User: The target is an N-acetyltransferase domain-containing protein from Gammaproteobacteria, and the binder is a nanobody. Each chain is numbered sequentially.
Target sequence: MDIHLSAVSEDEFDALFSVVKQSLYVYVDSVFGWDDDFQRHRLKTDYEPNWFYWIEVAAERVGLLCFKPYACAYHIHLLIVLPEFQNQQIGKAMMYELHHRAHRENRSRVTLSSFACNTNAIRFYQSLGYQVEARDEHFFSLAFSLADFQA
Starting nanobody: QVQLQESGGGLVQTGGSLRLSCKASGRIFGLIYRAWSRQAPGKQREFVASIFWRGPGTYYSGSVKGRFTVSRDNAKETVYLQMNDLKPEDSAVYYCAATFYYGPWGNLEFYDYWGRGTQVTVSS

In silico complex, binder last:
Amino acid sequence: MDIHLSAVSEDEFDALFSVVKQSLYVYVDSVFGWDDDFQRHRLKTDYEPNWFYWIEVAAERVGLLCFKPYACAYHIHLLIVLPEFQNQQIGKAMMYELHHRAHRENRSRVTLSSFACNTNAIRFYQSLGYQVEARDEHFFSLAFSLADFQA
Amino acid sequence: QVQLQESGGGLVQTGGSLRLSCKASGRIFGLIYRAWSRQAPGKQREFVASIFWRGPGTYYSGSVKGRFTVSRDNAKETVYLQMNDLKPEDSAVYYCAATFYYGPWGNLEFYDYWGRGTQVTVSS
Repeated sequence: MDIHLSAVSEDEFDALFSVVKQSLYVYVDSVFGWDDDFQRHRLKTDYEPNWFYWIEVAAERVGLLCFKPYACAYHIHLLIVLPEFQNQQIGKAMMYELHHRAHRENRSRVTLSSFACNTNAIRFYQSLGYQVEARDEHFFSLAFSLADFQA
Repeated sequence: QVQLQESGGGLVQTGGSLRLSCKASGRIFGLIYRAWSRQAPGKQREFVASIFWRGPGTYYSGSVKGRFTVSRDNAKETVYLQMNDLKPEDSAVYYCAATFYYGPWGNLEFYDYWGRGTQVTVSS
């Protein structure tokens, strides 16, 4: 499976927002309350535009990725596979590509946070070798160590 | 860019009270959490308390729960820490912190913006 990342252009923000809302509304609303204007502001102004990518397979847009390099790591802010493309190993393939990219850049880890109530996402990351490093009633922090990474 | 400025530190007797303030300015609309941490000499920085900026949640470390109260004034973009029944082990530099991102409220790596700190000294 060939995964391709393409930059999200500024004129695609409404499409980006729709994907994020479709995926995260239920979790964000249950914990904090969803506010469209607040969430649009965060995604448009508080994240760097070059952290966002469309995930593409066979020239088809299948998801959205947001991650940033920091220190000797990557932090994944968003990994979203569109509902019609789920259960096709796209998430696993995307994470595999990120781990190899991080390894080639001599990074030591990949980190993320997941809503605690999103048990499917937590199981997915743990199945890839992510370890829970912190948790509270709302979130898990998970990390994948590249120290023992086998290419 | 986000600037955080703490105030209200000082010298206080054991059993006394202080109220710290942290004013945020700059590009602050999207901040989700405001938090307090502290660092005593020779120790690692530790989480103290945090507050959701747009909801009811407040959170505390076990060492301060029941004695400290975090609160906010959204119109002033200011978070407060009311510290009661102070003990010598509460002596530290107290730092205000903030983040735009969702994650565990007690994990200090989660917070991207930090103030310069204000000294609290609790005498015996």

Advisor: Everything said here about structures and binding is a structural model's prediction: likely, but not verified by experiment.

User: Start with the double mutant Tyr101 to Gly plus Tyr102 to Phe, both in CDR3. In the parent, Tyr101 hydrogen-bonds to the backbone of the target's Asp46 and packs against its Tyr47, Trp51 and His77. Tyr102 packs among the target's Val28, Phe32, Arg42 and Phe139 and hydrogen-bonds to Gln39. Does this pair leave binding intact?

Advisor: No, it is predicted to impair binding, so the parent stays. Gly101 keeps only slight contact with Tyr47 and His77. Phe102 still packs in the same place and adds Phe115, but loses the hydrogen bond to Gln39. Glycine has no side chain to replace what Tyr101 did, which probably hurts, though the two replacements can't be judged separately.

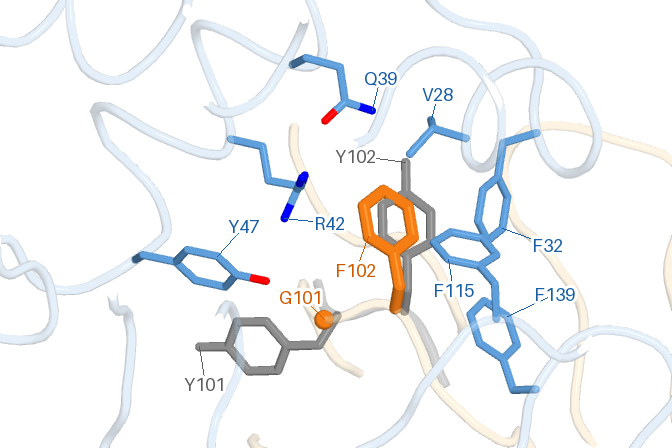
Tyr101 to Gly and Tyr102 to Phe, old side chains gray and new ones orange, with the target's Val28, Phe32, Gln39, Arg42, Tyr47, Phe115 and Phe139 in blue. Throughout, dashed lines are the polar contacts of just the one model drawn; the text follows the consensus of the predictions, so the two can differ.

User: Now Tyr101 to Leu alone, in the same parent, so the same Tyr101 contacts are at stake. What happens to binding?

Advisor: It likely goes up, and this mutant becomes the parent. That isn't obvious from position 101 itself: Leu101 packs only on the target's His77, and the hydrogen bond to Asp46 is gone. The gains are next door. Ile32 now packs on the target's Phe32, Phe100 on Tyr47, and the backbone of Tyr102 hydrogen-bonds to Ser113. Perhaps a greasy side chain of moderate size lets these neighbours settle better.

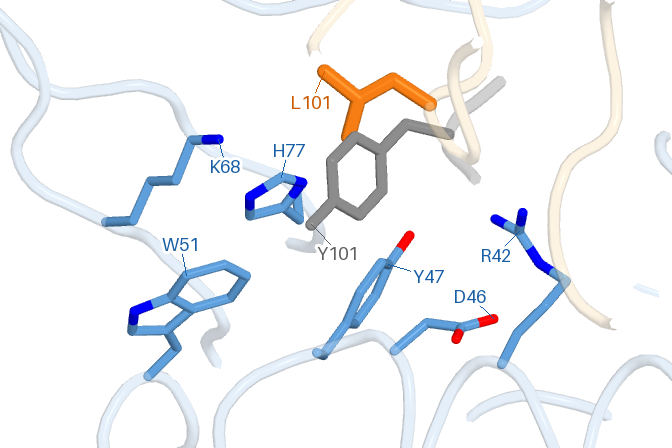
Tyr101 to Leu, with the target's Arg42, Asp46, Tyr47, Trp51, Lys68 and His77.

User: Next, Gly103 to Glu, also in CDR3. Gly103 only grazes the target's Ser113, Asp136 and Phe139. Is binding preserved?

Advisor: No, it's sharply reduced in the prediction, and the parent stays. The model finds no reliable placement for this mutant, so there are no new contacts to read. One possible reason is that a larger, negatively charged side chain is hard to accommodate near Asp136 in this parent.

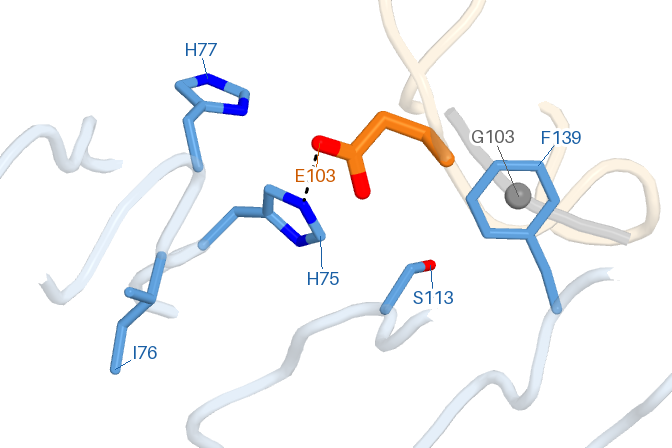
Gly103 to Glu, with the target's His75, Ile76, His77, Ser113 and Phe139.

User: How does Gly30 to Pro in CDR1 together with Phe100 to Pro in CDR3 look? The backbones of both residues hydrogen-bond to the target's Arg42, and Phe100 also packs on Asp46, Tyr47 and Trp51.

Advisor: Poor; binding is predicted to deteriorate badly, and the parent is unchanged. Both backbone bonds to Arg42 disappear. Pro30 packs on the target's Phe38, while Pro100 keeps only Asp46. The whole binder shifts, and Tyr102 loses its backbone bond to Ser113 and its packing on Phe115. Proline stiffens the backbone, which may not suit loops that use their backbone for contact, but the pair doesn't show which proline does more harm.

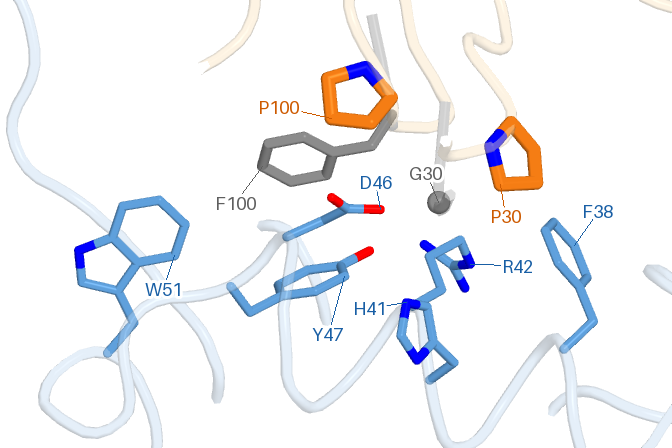
Gly30 to Pro and Phe100 to Pro, with the target's Phe38, His41, Arg42, Asp46, Tyr47 and Trp51.

User: What about Gly103 to Glu again, this time with Trp105 to Tyr? Trp105 packs on the target's Asp136, hydrogen-bonds to it through both backbone and side chain, and also hydrogen-bonds to Glu137. Does the pair leave binding intact?

Advisor: Yes, and it is predicted to improve it, so this double mutant is the new parent. Glu103 now hydrogen-bonds to the target's Ser141. Tyr105 keeps the backbone bond and the packing on Asp136 but drops the side-chain hydrogen bonds. Elsewhere, Tyr102 gains a hydrogen bond to Arg42, while Asp112 loses its salt bridge with Lys68. Since Glu103 alone fares badly, the smaller aromatic at 105 may make room for it; Tyr105 alone is not tested.

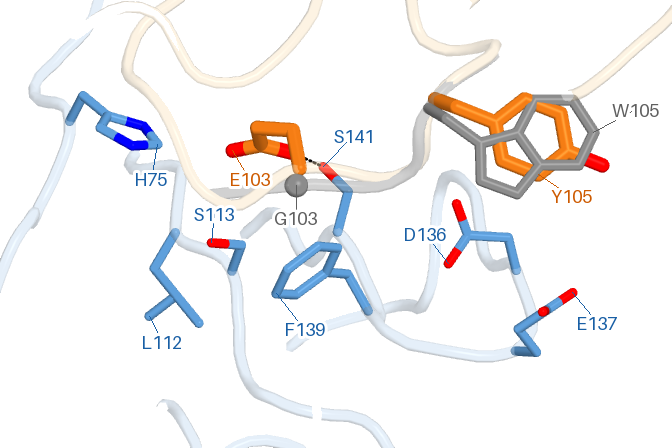
Gly103 to Glu and Trp105 to Tyr, with the target's His75, Leu112, Ser113, Asp136, Glu137, Phe139 and Ser141.

User: Take Asn107 to Gln. Asn107 packs on the target's Ala134 and hydrogen-bonds to Ser141. What happens to binding in this mutant?

Advisor: It likely goes down, and by a lot; the parent stays. Gln107 loses both contacts and only brushes Tyr70. Tyr102's backbone bond to Ser113 goes too, as does some packing by Pro104 and Phe110. Glutamine carries the same amide on a longer side chain, so length is the likely problem.

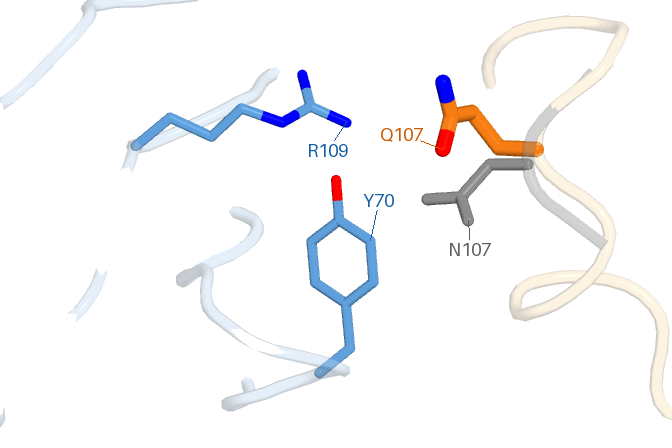
Asn107 to Gln, the old binder laid onto the new pose, with the target's Tyr70 and Arg109.

User: And Phe110 to Leu? Phe110 packs on the target's Tyr70, His75 and Thr111. Is binding preserved?

Advisor: No, it's predicted to be reduced, and the parent holds. Leu110 still packs on Tyr70 and His75 but no longer on Thr111. Pro104 also loses its packing on Ala134 and Arg135, although Tyr33 gains Phe139. The smaller side chain, without an aromatic ring, probably fills this spot less well.

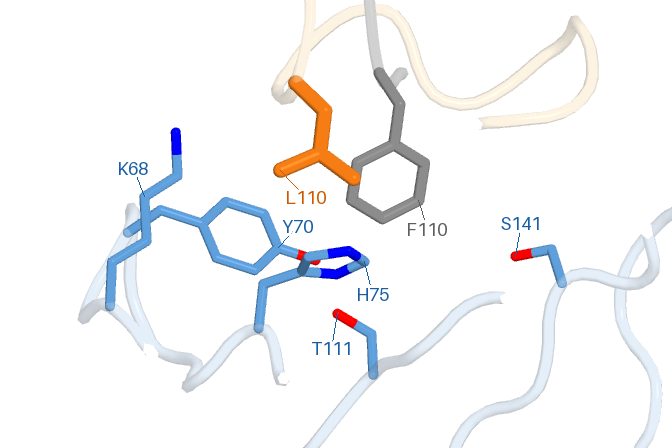
Phe110 to Leu, with the target's Lys68, Tyr70, His75, Thr111 and Ser141.

User: How does Tyr102 to Ala look? In this parent, Tyr102 packs among the target's Val28, Phe32, Arg42, Phe115 and Phe139. Its side chain hydrogen-bonds to Gln39 and Arg42, and its backbone to Ser113.

Advisor: Poor; the predicted loss is large, and the parent remains. The model can't settle on a placement for the mutant. Alanine is too small to replace the ring's packing and has no hydroxyl for the hydrogen bonds, which plausibly explains the loss.

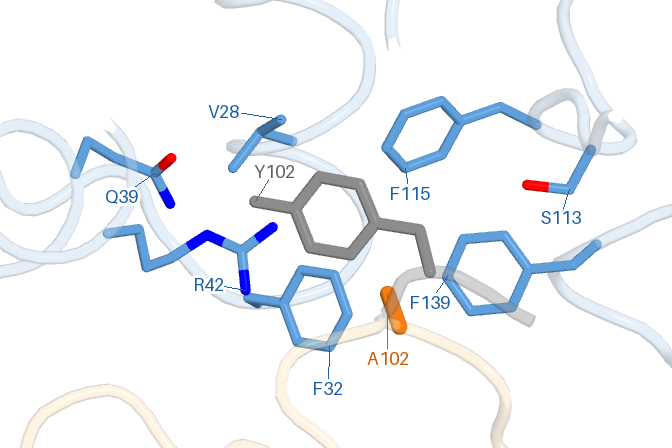
Tyr102 to Ala, the mutant laid onto the parent's pose, with the target's Val28, Phe32, Gln39, Arg42, Ser113, Phe115 and Phe139.

User: Does a bigger greasy replacement, Tyr102 to Leu, leave those same contacts and binding intact?

Advisor: No, it is predicted to impair binding severely, and the parent stands. Again no dependable placement emerges. Leucine brings back bulk, but neither the aromatic ring nor the hydroxyl, so grease alone seems not to be enough here.

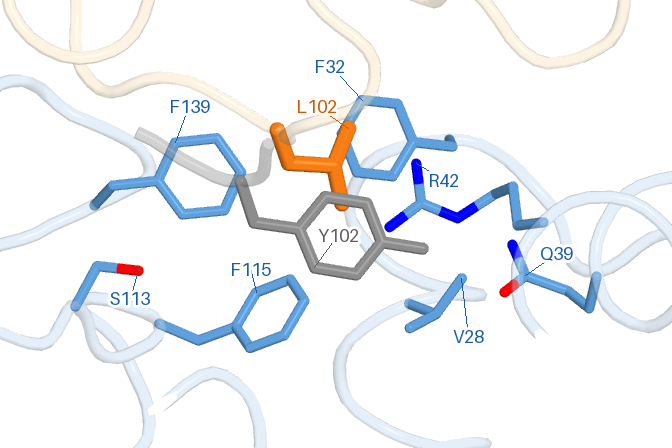
Tyr102 to Leu, the mutant laid onto the parent's pose, with the target's Val28, Phe32, Gln39, Arg42, Ser113, Phe115 and Phe139.

User: Then Tyr105 to Asn. Tyr105 packs on the target's Asp136 and hydrogen-bonds to it through its backbone. What happens to binding?

Advisor: It likely drops steeply, so the parent is kept. The model gives no trustworthy position for this mutant. Asparagine is small and polar, and probably can't stand in for the aromatic ring.

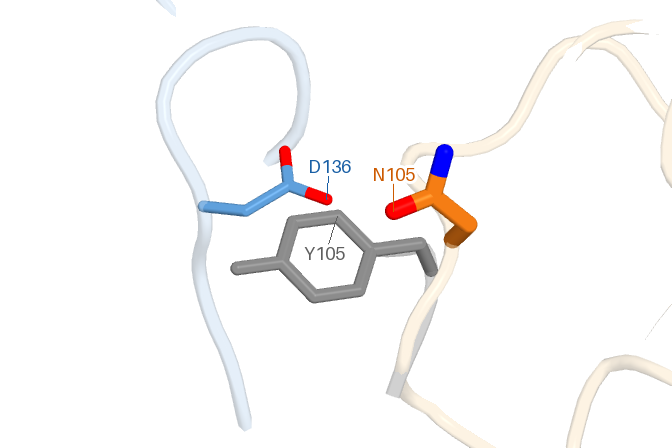
Tyr105 to Asn, the mutant laid onto the parent's pose, with the target's Asp136.

User: Is binding preserved with Phe100 to Pro plus Tyr102 to Glu? Phe100 bonds to the target's Arg42 through its backbone and packs on Asp46 and Tyr47; Tyr102 has the contacts already described.

Advisor: No, it's predicted to be greatly reduced, and the parent stays. Once more, the mutant can't be placed with any certainty. A negative charge in a pocket lined by Phe32, Phe115 and Phe139 is a likely handicap, but the proline may contribute as well.

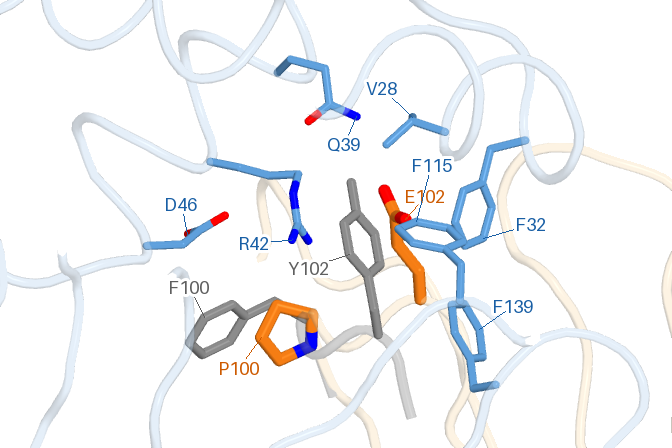
Phe100 to Pro and Tyr102 to Glu, the mutant laid onto the parent's pose, with the target's Val28, Phe32, Gln39, Arg42, Asp46, Phe115 and Phe139.

User: How does Phe29 to Asp in CDR1 with Phe100 to Gly look? Phe29 packs on the target's Phe38 and His41, and Phe100 has the contacts just listed.

Advisor: Unpromising: binding is predicted to deteriorate strongly, and the parent is unchanged. Asp29 keeps His41 but loses Phe38. Gly100 keeps the backbone bond to Arg42 but loses its packing on Asp46 and Tyr47. Glu103 also swaps its Ser141 bond for one to His75. Losing two aromatic side chains at once probably weakens this edge, though their shares can't be separated.

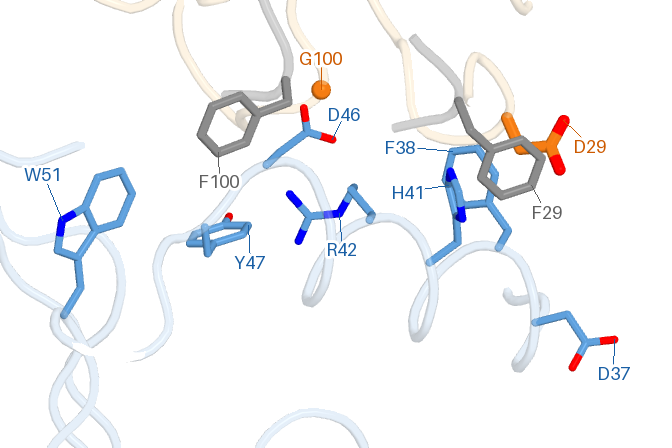
Phe29 to Asp and Phe100 to Gly, with the target's Asp37, Phe38, His41, Arg42, Asp46, Tyr47 and Trp51.

User: In CDR2, Gly55 has no steady contact with the target. Does Gly55 to Arg leave binding intact?

Advisor: Yes, and it is predicted to improve it, making this mutant the new parent. Arg55 packs on the target's Val31 and Phe32 and hydrogen-bonds to His138. Tyr33 and Phe52 also gain packing on Phe139. A long side chain that can both pack and hydrogen-bond likely puts an idle position to work.

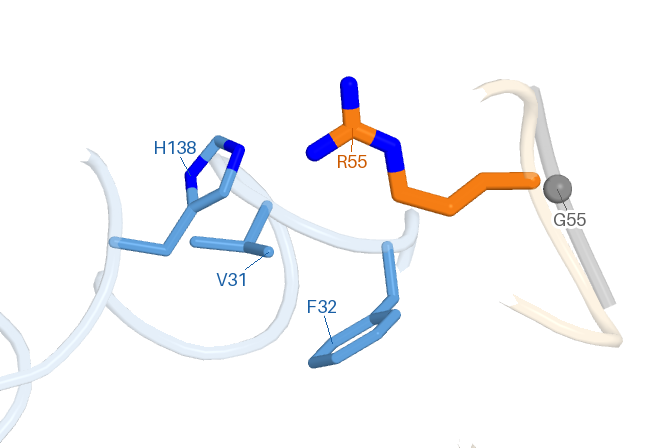
Gly55 to Arg, with the target's Val31, Phe32 and His138.

User: Now Pro104 to Val. Pro104 packs along the target's Ala134, Arg135, Asp136, Phe139, Phe140 and Ser141. What happens to binding?

Advisor: It likely falls a long way, so the parent remains. The model can't place this mutant reliably. Valine is nonpolar too, so greasiness alone doesn't account for proline's role; its rigid ring may matter.

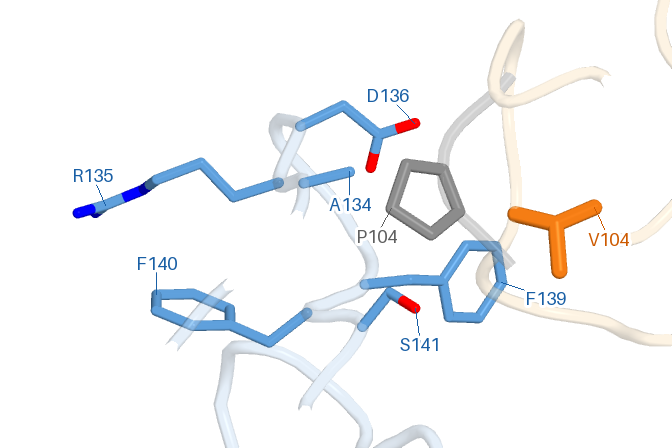
Pro104 to Val, the mutant laid onto the parent's pose, with the target's Ala134, Arg135, Asp136, Phe139, Phe140 and Ser141.

User: Last, Tyr105 to Val, where Tyr105 still packs on Asp136 and bonds to it through its backbone. Is binding preserved?

Advisor: No, it's predicted to be reduced, and the parent stays. Val105 keeps the backbone bond but loses the packing on Asp136. Gly30's backbone bond to Arg42 and Phe52's packing on Phe139 also go. A small aliphatic side chain seems a weak substitute for the aromatic one.

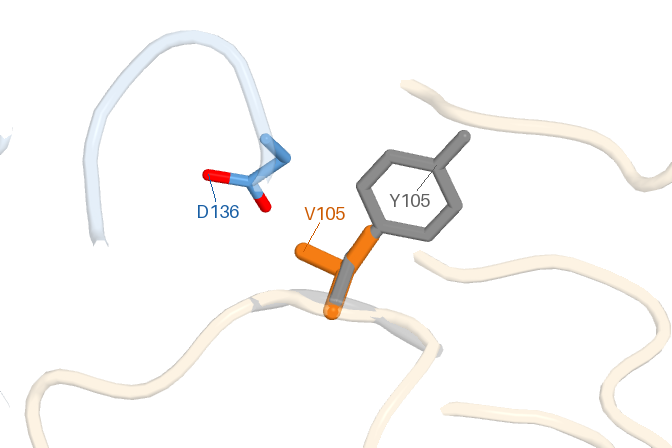
Tyr105 to Val, with the target's Asp136.

User: Which design comes out best overall?

Advisor: The Gly55 to Arg mutant, which also carries Tyr101 to Leu, Gly103 to Glu and Trp105 to Tyr. Its binding is predicted to be far better than the starting nanobody's.
Final design: QVQLQESGGGLVQTGGSLRLSCKASGRIFGLIYRAWSRQAPGKQREFVASIFWRRPGTYYSGSVKGRFTVSRDNAKETVYLQMNDLKPEDSAVYYCAATFLYEPYGNLEFYDYWGRGTQVTVSS

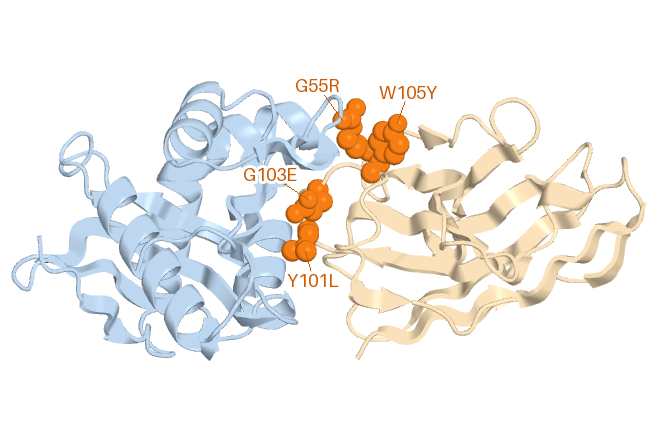
The whole final complex, target pale blue and binder pale orange, with the side chains that differ from the start as orange spheres.

User: So what does this target want from a binder?

Advisor: The predictions favor a CDR3 that keeps Tyr102 in the pocket formed by the target's Val28, Phe32, Arg42, Phe115 and Phe139. Alanine and leucine each fail there alone; phenylalanine and glutamate also do poorly, but only in company with other replacements. Beside it, keep Pro104 along Ala134 to Ser141, Asn107 at its exact length, and an aromatic at 110 against Tyr70, His75 and Thr111.

Position 105 favors an aromatic over Asp136, with tyrosine better than asparagine or valine. Glu103 helps only alongside Tyr105, so treat those two as a unit. Leucine suits 101, and a long, hydrogen-bonding arginine suits 55.

At the edge near Phe38, Arg42 and Tyr47, the predictions favor keeping Phe29, Gly30 and Phe100, with less certainty because they are replaced only in pairs. Avoid prolines at 30 and 100, acidic residues at 29 and 102, and small side chains where an aromatic one does the packing.